The surface this nanobody covered on bacterial phosphoribosyl-AMP cyclohydrolase was a meeting place of helices, strands and loops. Leucines and isoleucines made part of it oily, while threonines, a serine, a histidine, an arginine and a glutamate supplied polar and charged groups.

Target sequence: MSTELSPEISALLKDPSALIPAIAQDIHSGEVLMLAYVNAQSLAATLATGRATYWSRSRNELWEKGATSGHTQLVHSIALDCDGDALLFKVEQTGAACHTGDRTCFHRNIEIAR

Starting nanobody sequence: EVQLVESGGRLVRTGGSLRLSCAASGLTFPFNSASWFRQAPGKEREVVADIVWVDGSTWHADFVKGRFTISRDNAKNTVYLQMNSLKPEDTAVYYCARLRLRLLGSEYHWGQGTQVTVSS

Here is the predicted structure of the unmutated complex.
């Protein structure tokens, strides 16, 4: 299992040494499920396995989404934004994406004043 | 060139069972996952089940959970879909696919499809 990005993939990234935000979007509903961060190692793990793997800043380690809970994200496609510094994972989400039990982590709405 | 050949689709009655097979040939590179999709007339193609190739972990769409099971035989490069408790709404052309996940331009390789028809 590879823990490093290939040179070809690293060249596509604006800064392959930086943490890169990755948005997970449900491939079926189109819902935006969550945002987390990847580094080169976690992106390489994602590409190798097909399971969304992030970098936990608080634990300083790889975090395969749902490895413990079973609420995994099977990745069907990865897109890179035009600046090479953000990713979109289109996933099949098992269960809830949010640790609160909610389908998405974006469930607390802030009202916009007119 | 990778070729995927589905087999096993046929007419069955409601409540019946079928097992679909998808054999791959011409594999010159590893795949991340294999999938079954289906497309009913006038509908969008939809994913039914996936299996991660490296460790065999599976995912099934809610509309087939408990009724369909994806599985594989690594030695034969073959993927199966066991379909139980079939319903008329399961009538569709079933396609197998192999996914090579790439940062830009992930590649799906598709079979030709096999027709499953479930009569009332």
């Amino acid at each position: 299992m590879s823990t490093e990005l290939s040179p070809e993939i690293s060249a596509l990234l604006k800064d392959p040494s930086a943490l890169i935000p990755a948005i997970a979007q449900d491939i079926h509903s189109g819902e935006v499920l969550m945002l987390a961060y990847v580094n080169a190692q976690s992106l390489a793990a994602t590409l190798a396995t097909g399971r969304a793997t992030y970098w936990s800043r608080s634990r300083n380690e790889l975090w395969e989404k749902g490895a413990t809970s079973g609420h995994t994200q099977l990745v069907h496609s990865i897109a890179l934004d035009c600046d090479g510094d953000a990713l979109l994972f289109k996933v099949e989400q098992t269960g809830a994406a949010c640790h609160t039990g909610d389908r998405t982590c974006f469930h607390r709405n802030i009202e916009i004043a007119r | 060139e990778v070729q995927l050949v589905e087999s096993g689709g046929r007419l069955v009655r409601t409540g019946g069972s079928l097992r679909l097979s998808c054999a791959a040939s011409g594999l010159t590179f590893p795949f991340n996952s294999a999938s079954w999709f289906r497309q009913a007339p006038g509908k969008e193609r939809e994913v039914v089940a996936d299996i991660v190739w490296v460790d065999g972990s599976t995912w099934h769409a809610d509309f087939v959970k408990g009724r369909f099971t994806i599985s594989r035989d690594n030695a034969k490069n073959t993927v199966y879909l066991q379909m139980n408790s079939l319903k008329p709404e399961d009538t569709a052309v079933y396609y197998c696919a192999r996914l090579r996940l790439r940062l830009l331009g992930s590649e799906y390789h598709w079979g030709q499809g096999t027709q499953v028809t479930v009569s009332s």

Every structure here, and every verdict on whether binding rose or fell, came from computation and was never checked by experiment. Residues are numbered sequentially along each chain, without an antibody numbering scheme. All changes were in the binder, whose recognition loops are CDR1, CDR2 and CDR3. Each variant was made from the working design, the best up to that point, and compared with it.

## Variant 1: V52A and Y108R

The pair V52A in CDR2 and Y108R in CDR3 came out ahead in the prediction. The starting nanobody had no reliable placement on the target, but now binder Ala52 rested against target Thr49 and binder Arg108 hydrogen-bonded to target His76. A smaller side chain may have let CDR2 approach, while arginine offered a long, flexible hydrogen-bond donor. Their contributions could not be separated here, and both entered the working design.

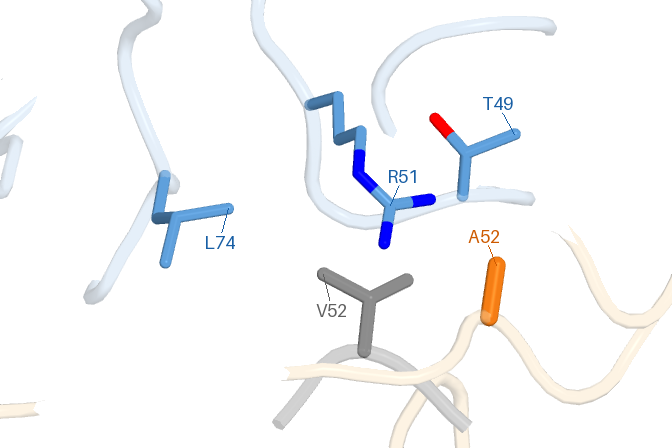
V52A is shown with the old side chain in gray, the new one in orange, and target Thr49, Arg51 and Leu74 in blue. These views use one predicted model apiece and draw its polar contacts as dashes; the text counts only contacts that most of the models share.

## Variant 2: R108Q

R108Q brought a large predicted loss. Binder Arg108 had hydrogen-bonded to target His76, and with glutamine the nanobody could no longer be placed with confidence. Glutamine can also donate hydrogen bonds, as can the original tyrosine, so arginine's reach or charge probably mattered. Arginine stayed.

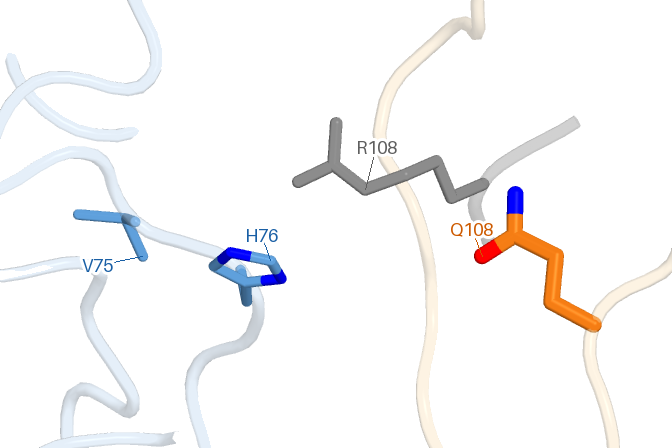
R108Q is laid onto the earlier design's pose, beside target Val75 and His76.

## Variant 3: S57D

With S57D in CDR2, the design ranked far lower. Binder Ser57 had held target Arg51 through backbone and side-chain hydrogen bonds, whereas the aspartate variant had no dependable pose. An acid beside an arginine looks attractive, but this spot may have needed serine's compact shape and hydroxyl group. The change was dropped.

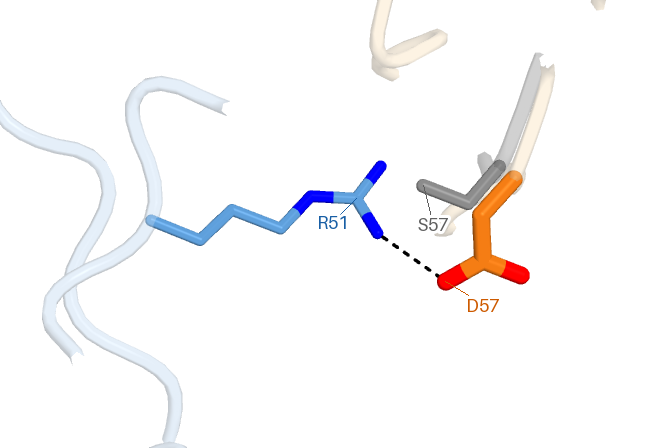
S57D is shown with target Arg51.

## Variant 4: S106H

The CDR3 change S106H fell far behind in the prediction. Binder Ser106 had nestled against target Ser77, and histidine left no convincing complex. Two serines can sit very close together, so an imidazole ring may simply have been too bulky. The working design kept serine.

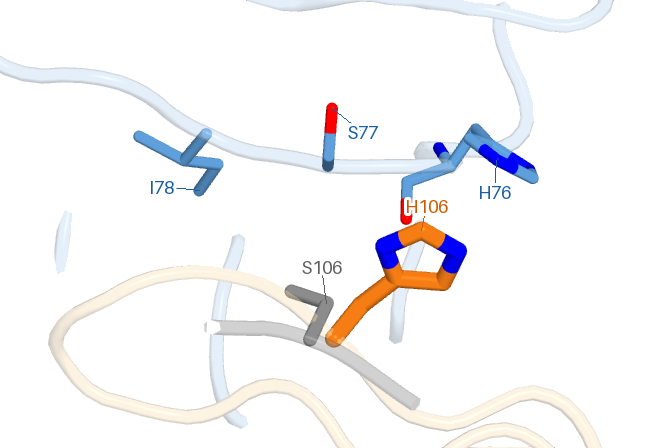
S106H appears alongside target His76, Ser77 and Ile78.

## Variant 5: A52Y and L103Y

Combining A52Y with L103Y produced a large predicted loss. Binder Ala52 had touched target Thr49, while binder Leu103 in CDR3 had lain among target Leu12, Ile78 and Leu80. With the tyrosines, the binding arrangement became uncertain. Either ring could have crowded its site, and a hydroxyl is a poor match for oily neighbours. Neither change was kept.

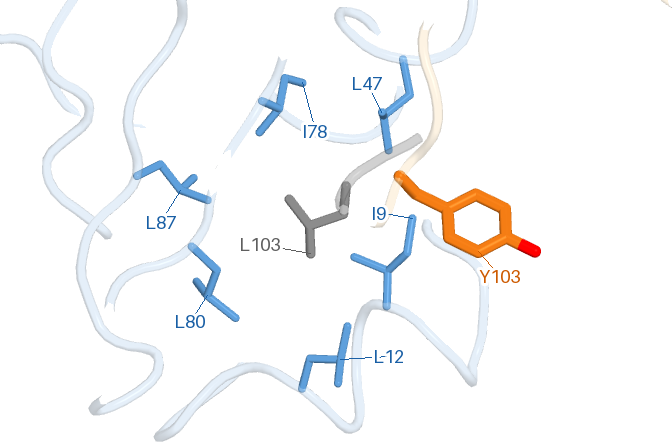
L103Y is shown with target Ile9, Leu12, Leu47, Ile78, Leu80 and Leu87.

## Variant 6: V54D

V54D in CDR2 ranked far below the working design and was discarded. Binder Val54 had made a nonpolar contact with target Ala48, and no trustworthy pose emerged with aspartate. A likely reason is that alanine offers a carboxylate little in return for the water it must shed.

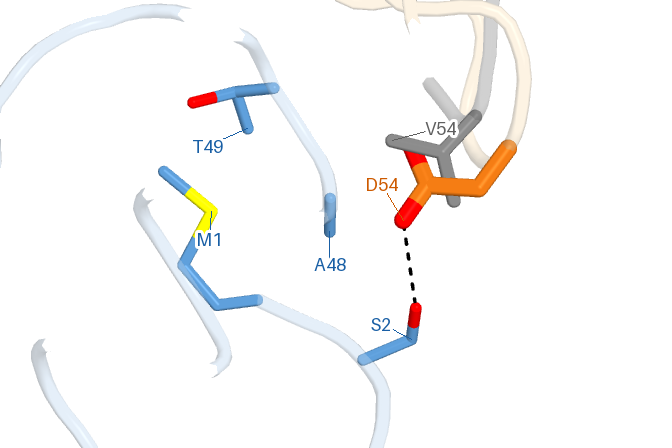
V54D appears with target Met1, Ser2, Ala48 and Thr49.

## Variant 7: L101W

For L101W in CDR3, the prediction was a steep loss. Binder Leu101 had fitted against target Leu47, Val75, Ser77 and Ile78, bridging a helix and a strand. The tryptophan variant could not be docked reliably. Both side chains are hydrophobic, which pointed to size or shape as the problem, and leucine remained.

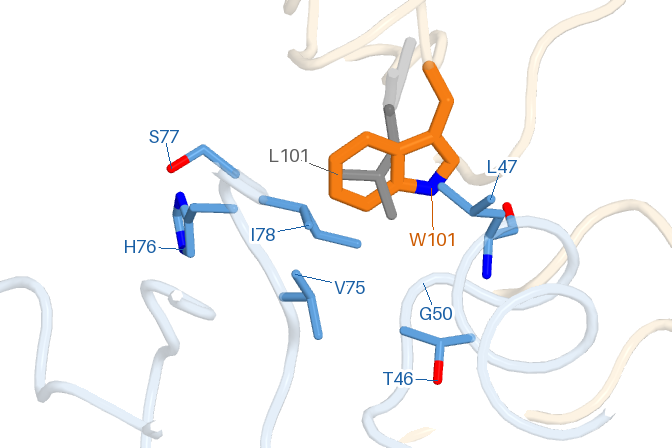
L101W is shown among target residues including Leu47, Val75, Ser77 and Ile78.

## Variant 8: T58D

The CDR2 change T58D came out far ahead in the prediction and joined the working design. Threonine and aspartate both only grazed target Arg51, although binder Val54 gained a contact with target Thr49. These contacts hardly explained so large a gain. Attraction between the new negative charge and the arginine was plausible, since opposite charges need not touch to interact.

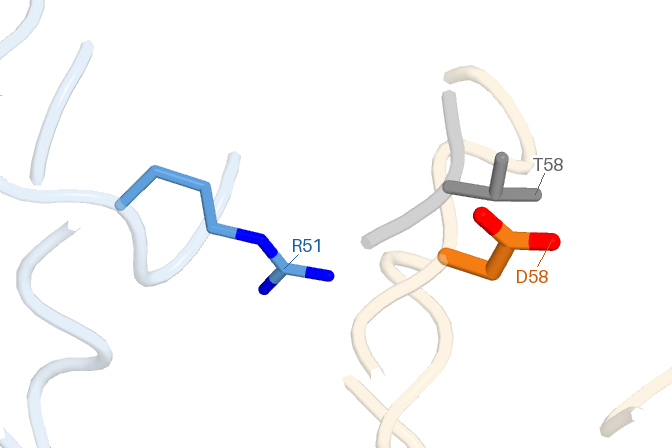
T58D is shown with target Arg51.

## Variant 9: D58L and L103P

Together, D58L and L103P ranked far lower, and both were set aside. Binder Asp58 had skimmed target Arg51, and binder Leu103 had pressed against target Ile9, Leu12 and Ile78. The variant had no clear placement. It removed a possibly useful charge and also introduced proline, which restricts the backbone and has less reach than leucine. Either could have been responsible.

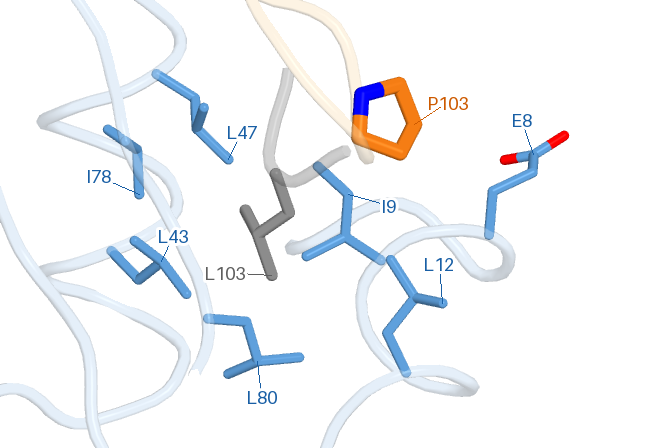
L103P appears with target residues including Ile9, Leu12, Ile78 and Leu80.

## Variant 10: D55L and W59V

D55L and W59V, both in CDR2, gave a large predicted loss and were not kept. Binder Asp55 had only brushed target Thr49, but binder Trp59 had hydrogen-bonded to target Thr72 and lain against target Leu74 and Glu92. No credible pose remained. Valine lacks tryptophan's broad face and ring NH, making it the likelier culprit, though the pair left that open.

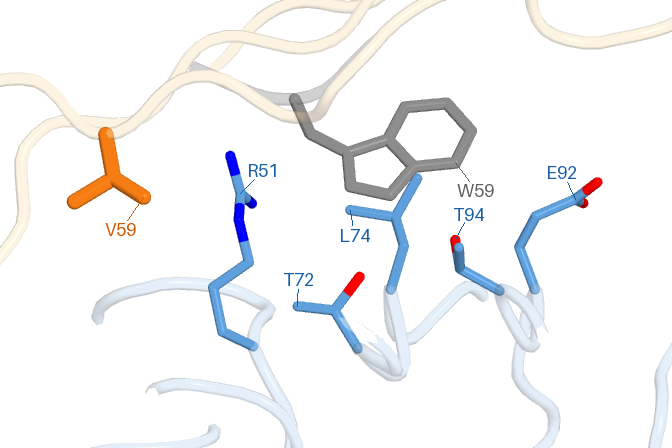
W59V is laid onto the earlier design's pose, with target Arg51, Thr72, Leu74, Glu92 and Thr94.

## Variant 11: D50T and L104F

The variant carrying D50T in CDR2 and L104F in CDR3 came out behind in the prediction. Binder Asp50 had formed a salt bridge with target Arg51. Threonine lost it, kept a contact with target Leu74 and hydrogen-bonded to target Glu92. Binder position 104 touched target Leu12 with either side chain.

The pose also shifted. Binder Asn32 gained contacts with target Ala48, Thr49 and Gly50, while binder Val47 left target Glu92 and binder Ala52 and Val54 left target Thr49. The new contacts may not have made up for the salt bridge, but the phenylalanine could also have contributed. Neither change was retained.

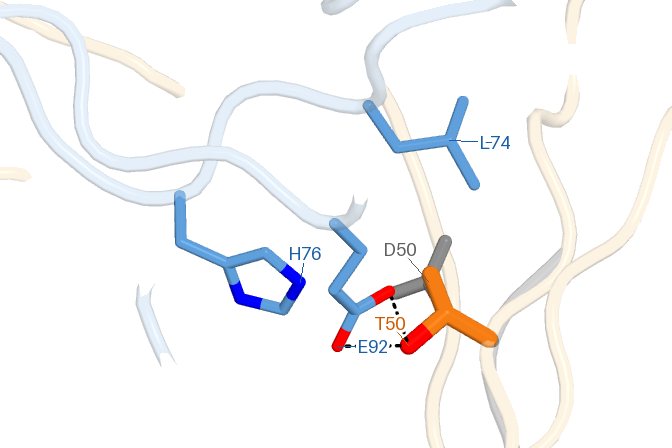
D50T is shown with the old binder laid onto the new pose, near target Leu74, His76 and Glu92.

## Variant 12: A52Q and L101M

A52Q with L101M ranked far lower, leaving the working design unchanged. Binder Ala52 had met target Thr49, and binder Leu101 had contacted target Leu47, Val75, Ser77 and Ile78. The new complex was too uncertain to interpret. Glutamine may have been too large, or flexible methionine a poor substitute for branched leucine.

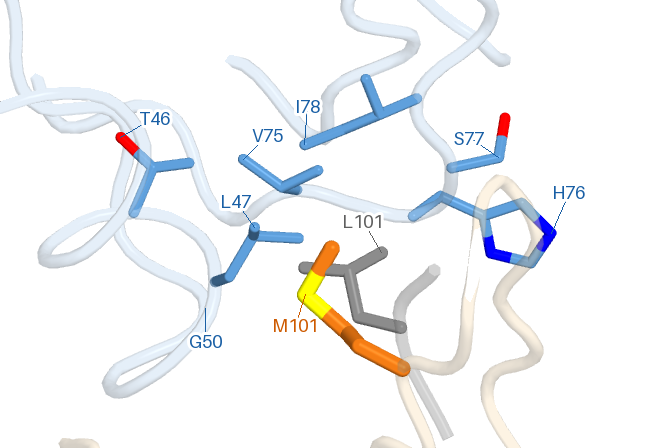
L101M appears among target residues including Leu47, Val75, Ser77 and Ile78.

## Variant 13: S57V

S57V led to a heavy predicted loss and was dropped. Binder Ser57 had made a backbone hydrogen bond to target Arg51, and with valine no reliable pose was found. Valine has the same backbone groups, but its branched side chain may have disturbed their position. Taken with S57D, this suggested a preference for a small, neutral, polar residue.

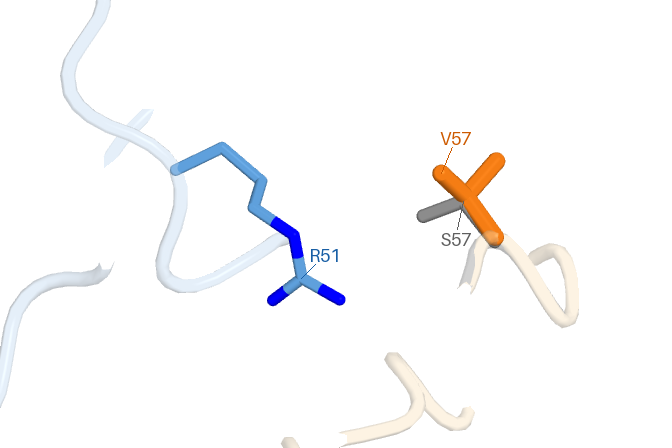
S57V is laid onto the earlier design's pose, next to target Arg51.

## Variant 14: W59N

W59N finished far behind in the prediction. Binder Trp59 had hydrogen-bonded to target Thr72 and covered target Leu74 and Glu92, whereas asparagine merely leaned on target Arg51 and Thr72. Binder Phe37 picked up target Leu74 and Glu92, and binder Ser57 added a hydrogen bond to target Arg51, but binder Val54 lost target Thr49. The rearrangement apparently could not replace the large ring, so tryptophan stayed.

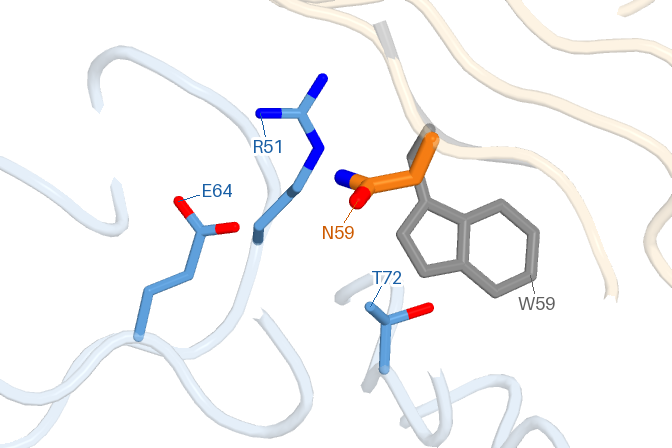
W59N is shown with the old binder laid onto the new pose, beside target Arg51, Glu64 and Thr72.

## Variant 15: V54E

With V54E, the design ranked far lower. Binder Val54 had contacted target Met1, Ala48 and Thr49. Glutamate kept the methionine contact and hydrogen-bonded to the backbone of target Ser2, but gave up the helix residues. As with V54D, an acid seemed ill suited to this spot, and valine was retained.

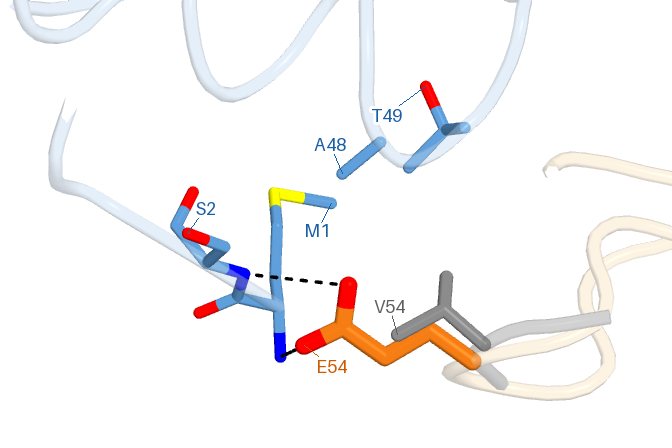
V54E appears with target Met1, Ser2, Ala48 and Thr49.

## Variant 16: R102G

R102G in CDR3 brought a predicted gain and was carried forward. Binder Arg102 had made only glancing contact with target Leu47 and Ile78, and glycine just grazed the latter. Next door, binder Leu103 gained a backbone-to-backbone hydrogen bond with target Leu80, although binder Val54 lost target Thr49 and binder Leu101 lost target Ile78. Glycine's backbone freedom may have let the loop settle into that new bond.

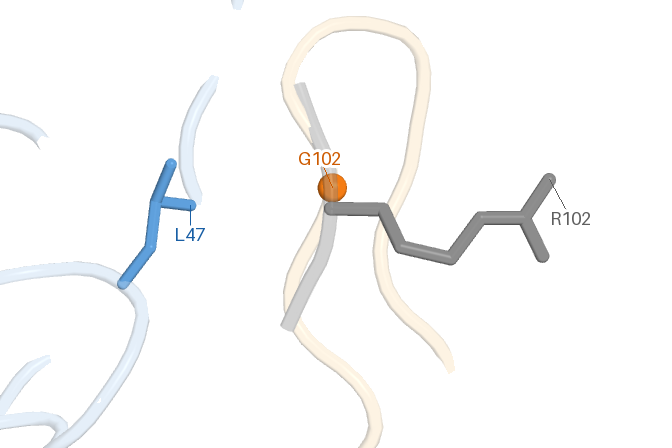
R102G is shown with target Leu47.

## Variant 17: G102I

G102I came out far behind in the prediction, so glycine stayed. Binder Gly102 had scarcely reached target Ile78, yet isoleucine left the nanobody without a convincing placement. Isoleucine branches next to the backbone and restricts it more than glycine or arginine does, so loop shape was a plausible cause.

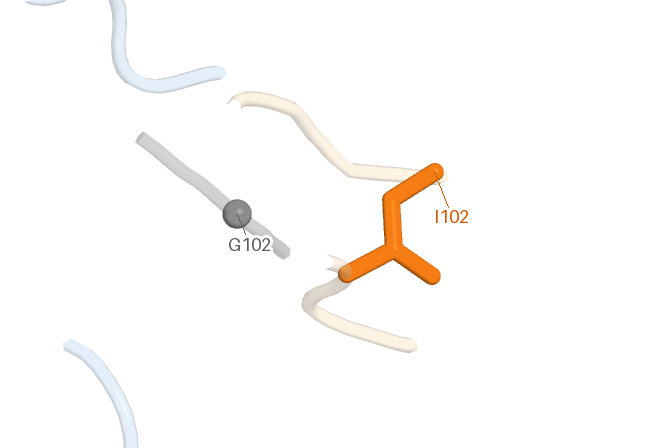
G102I is shown with no target residue close enough to be drawn.

## Variant 18: D58N

D58N ranked lower and was not adopted. Both side chains at binder position 58 only brushed target Arg51, so the contacts did not account for the difference. Asparagine is nearly the same shape as aspartate but neutral, like the original threonine, which supported the idea that the negative charge helped.

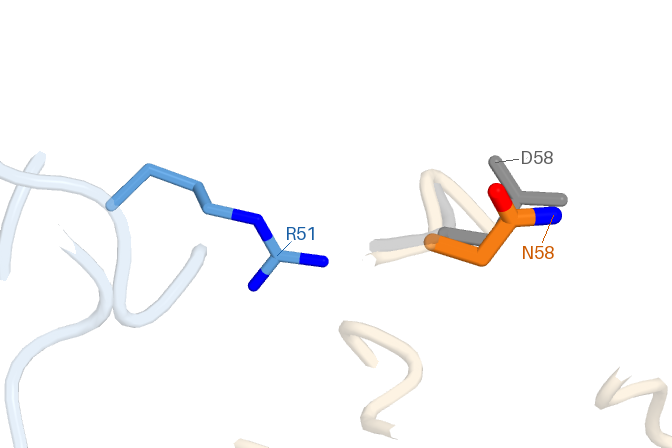
D58N appears beside target Arg51.

## Variant 19: L99Q and L104F

The CDR3 pair L99Q and L104F gave a large predicted loss and was discarded. Binder Leu99 had lightly touched target Val75 and His76, and binder Leu104 had rested on target Leu12. The variant had no dependable pose. Glutamine may have weakened the loop's nonpolar support, or phenylalanine may have fitted poorly. Both variants containing L104F fell behind, but neither tested it alone.

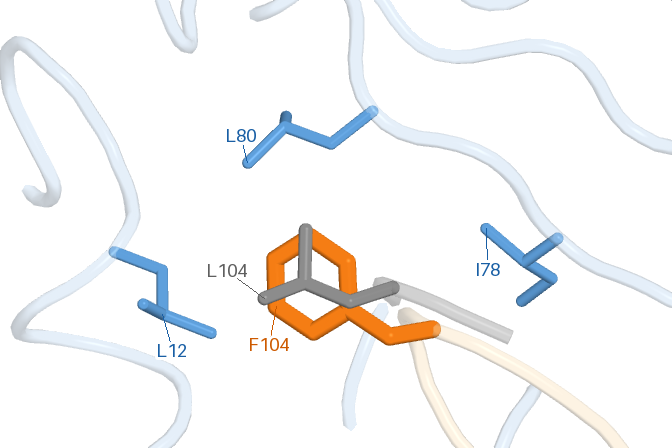
L104F is shown with target Leu12, Ile78 and Leu80.

## The resulting design

The best design overall was variant 16, carrying V52A, T58D, R102G and Y108R. It ranked far higher than the start, and its predicted interface was moderately confident.

Final sequence: EVQLVESGGRLVRTGGSLRLSCAASGLTFPFNSASWFRQAPGKEREVVADIAWVDGSDWHADFVKGRFTISRDNAKNTVYLQMNSLKPEDTAVYYCARLRLGLLGSERHWGQGTQVTVSS

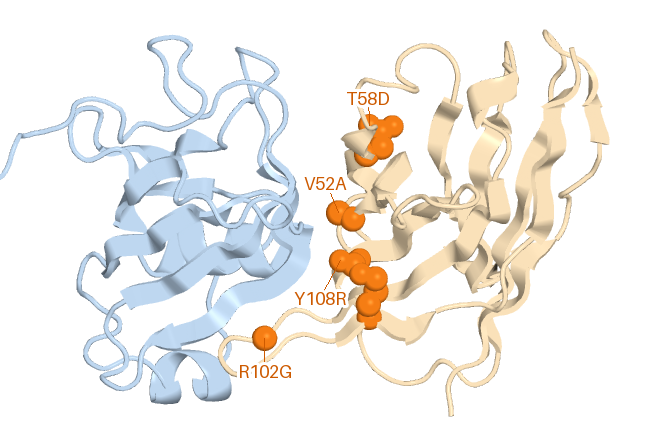
The whole final complex is shown with the target in pale blue, the binder in pale orange, and side chains that differ from the start as orange spheres.

## What this target wants from a binder

On the oily patch, the predictions favored leucines in CDR3. Binder Leu101 met target Leu47, Val75 and Ser77, while binder Leu103 lay among target Ile9, Leu12, Leu13, Leu43, Ile78 and Leu80. Glycine was preferred between them, probably for its flexibility. Further along, binder Leu104 touched target Leu12, small Ser106 fitted against target Ser77, and long Arg108 reached target His76.

Around target Arg51, the predictions favored a precise polar arrangement in the binder's CDR2: Asp50 forming a salt bridge, Ser57 making a backbone hydrogen bond, and Asp58 adding nearby negative charge. Binder Trp59 supplied a broad, hydrogen-bonding ring at target Thr72, Leu74 and Glu92. The binder's compact, nonpolar Ala52 and Val54 met target Thr49 and Ala48.

The predictions argued against acids at binder position 54, aspartate or valine at 57, a small replacement at 59, bulky rings at 101 or 106, isoleucine at 102, and removing the charge at 58 or 108. The preferences at binder positions 50, 52, 55, 99, 103 and 104 were less certain, because those residues were only ever changed in pairs.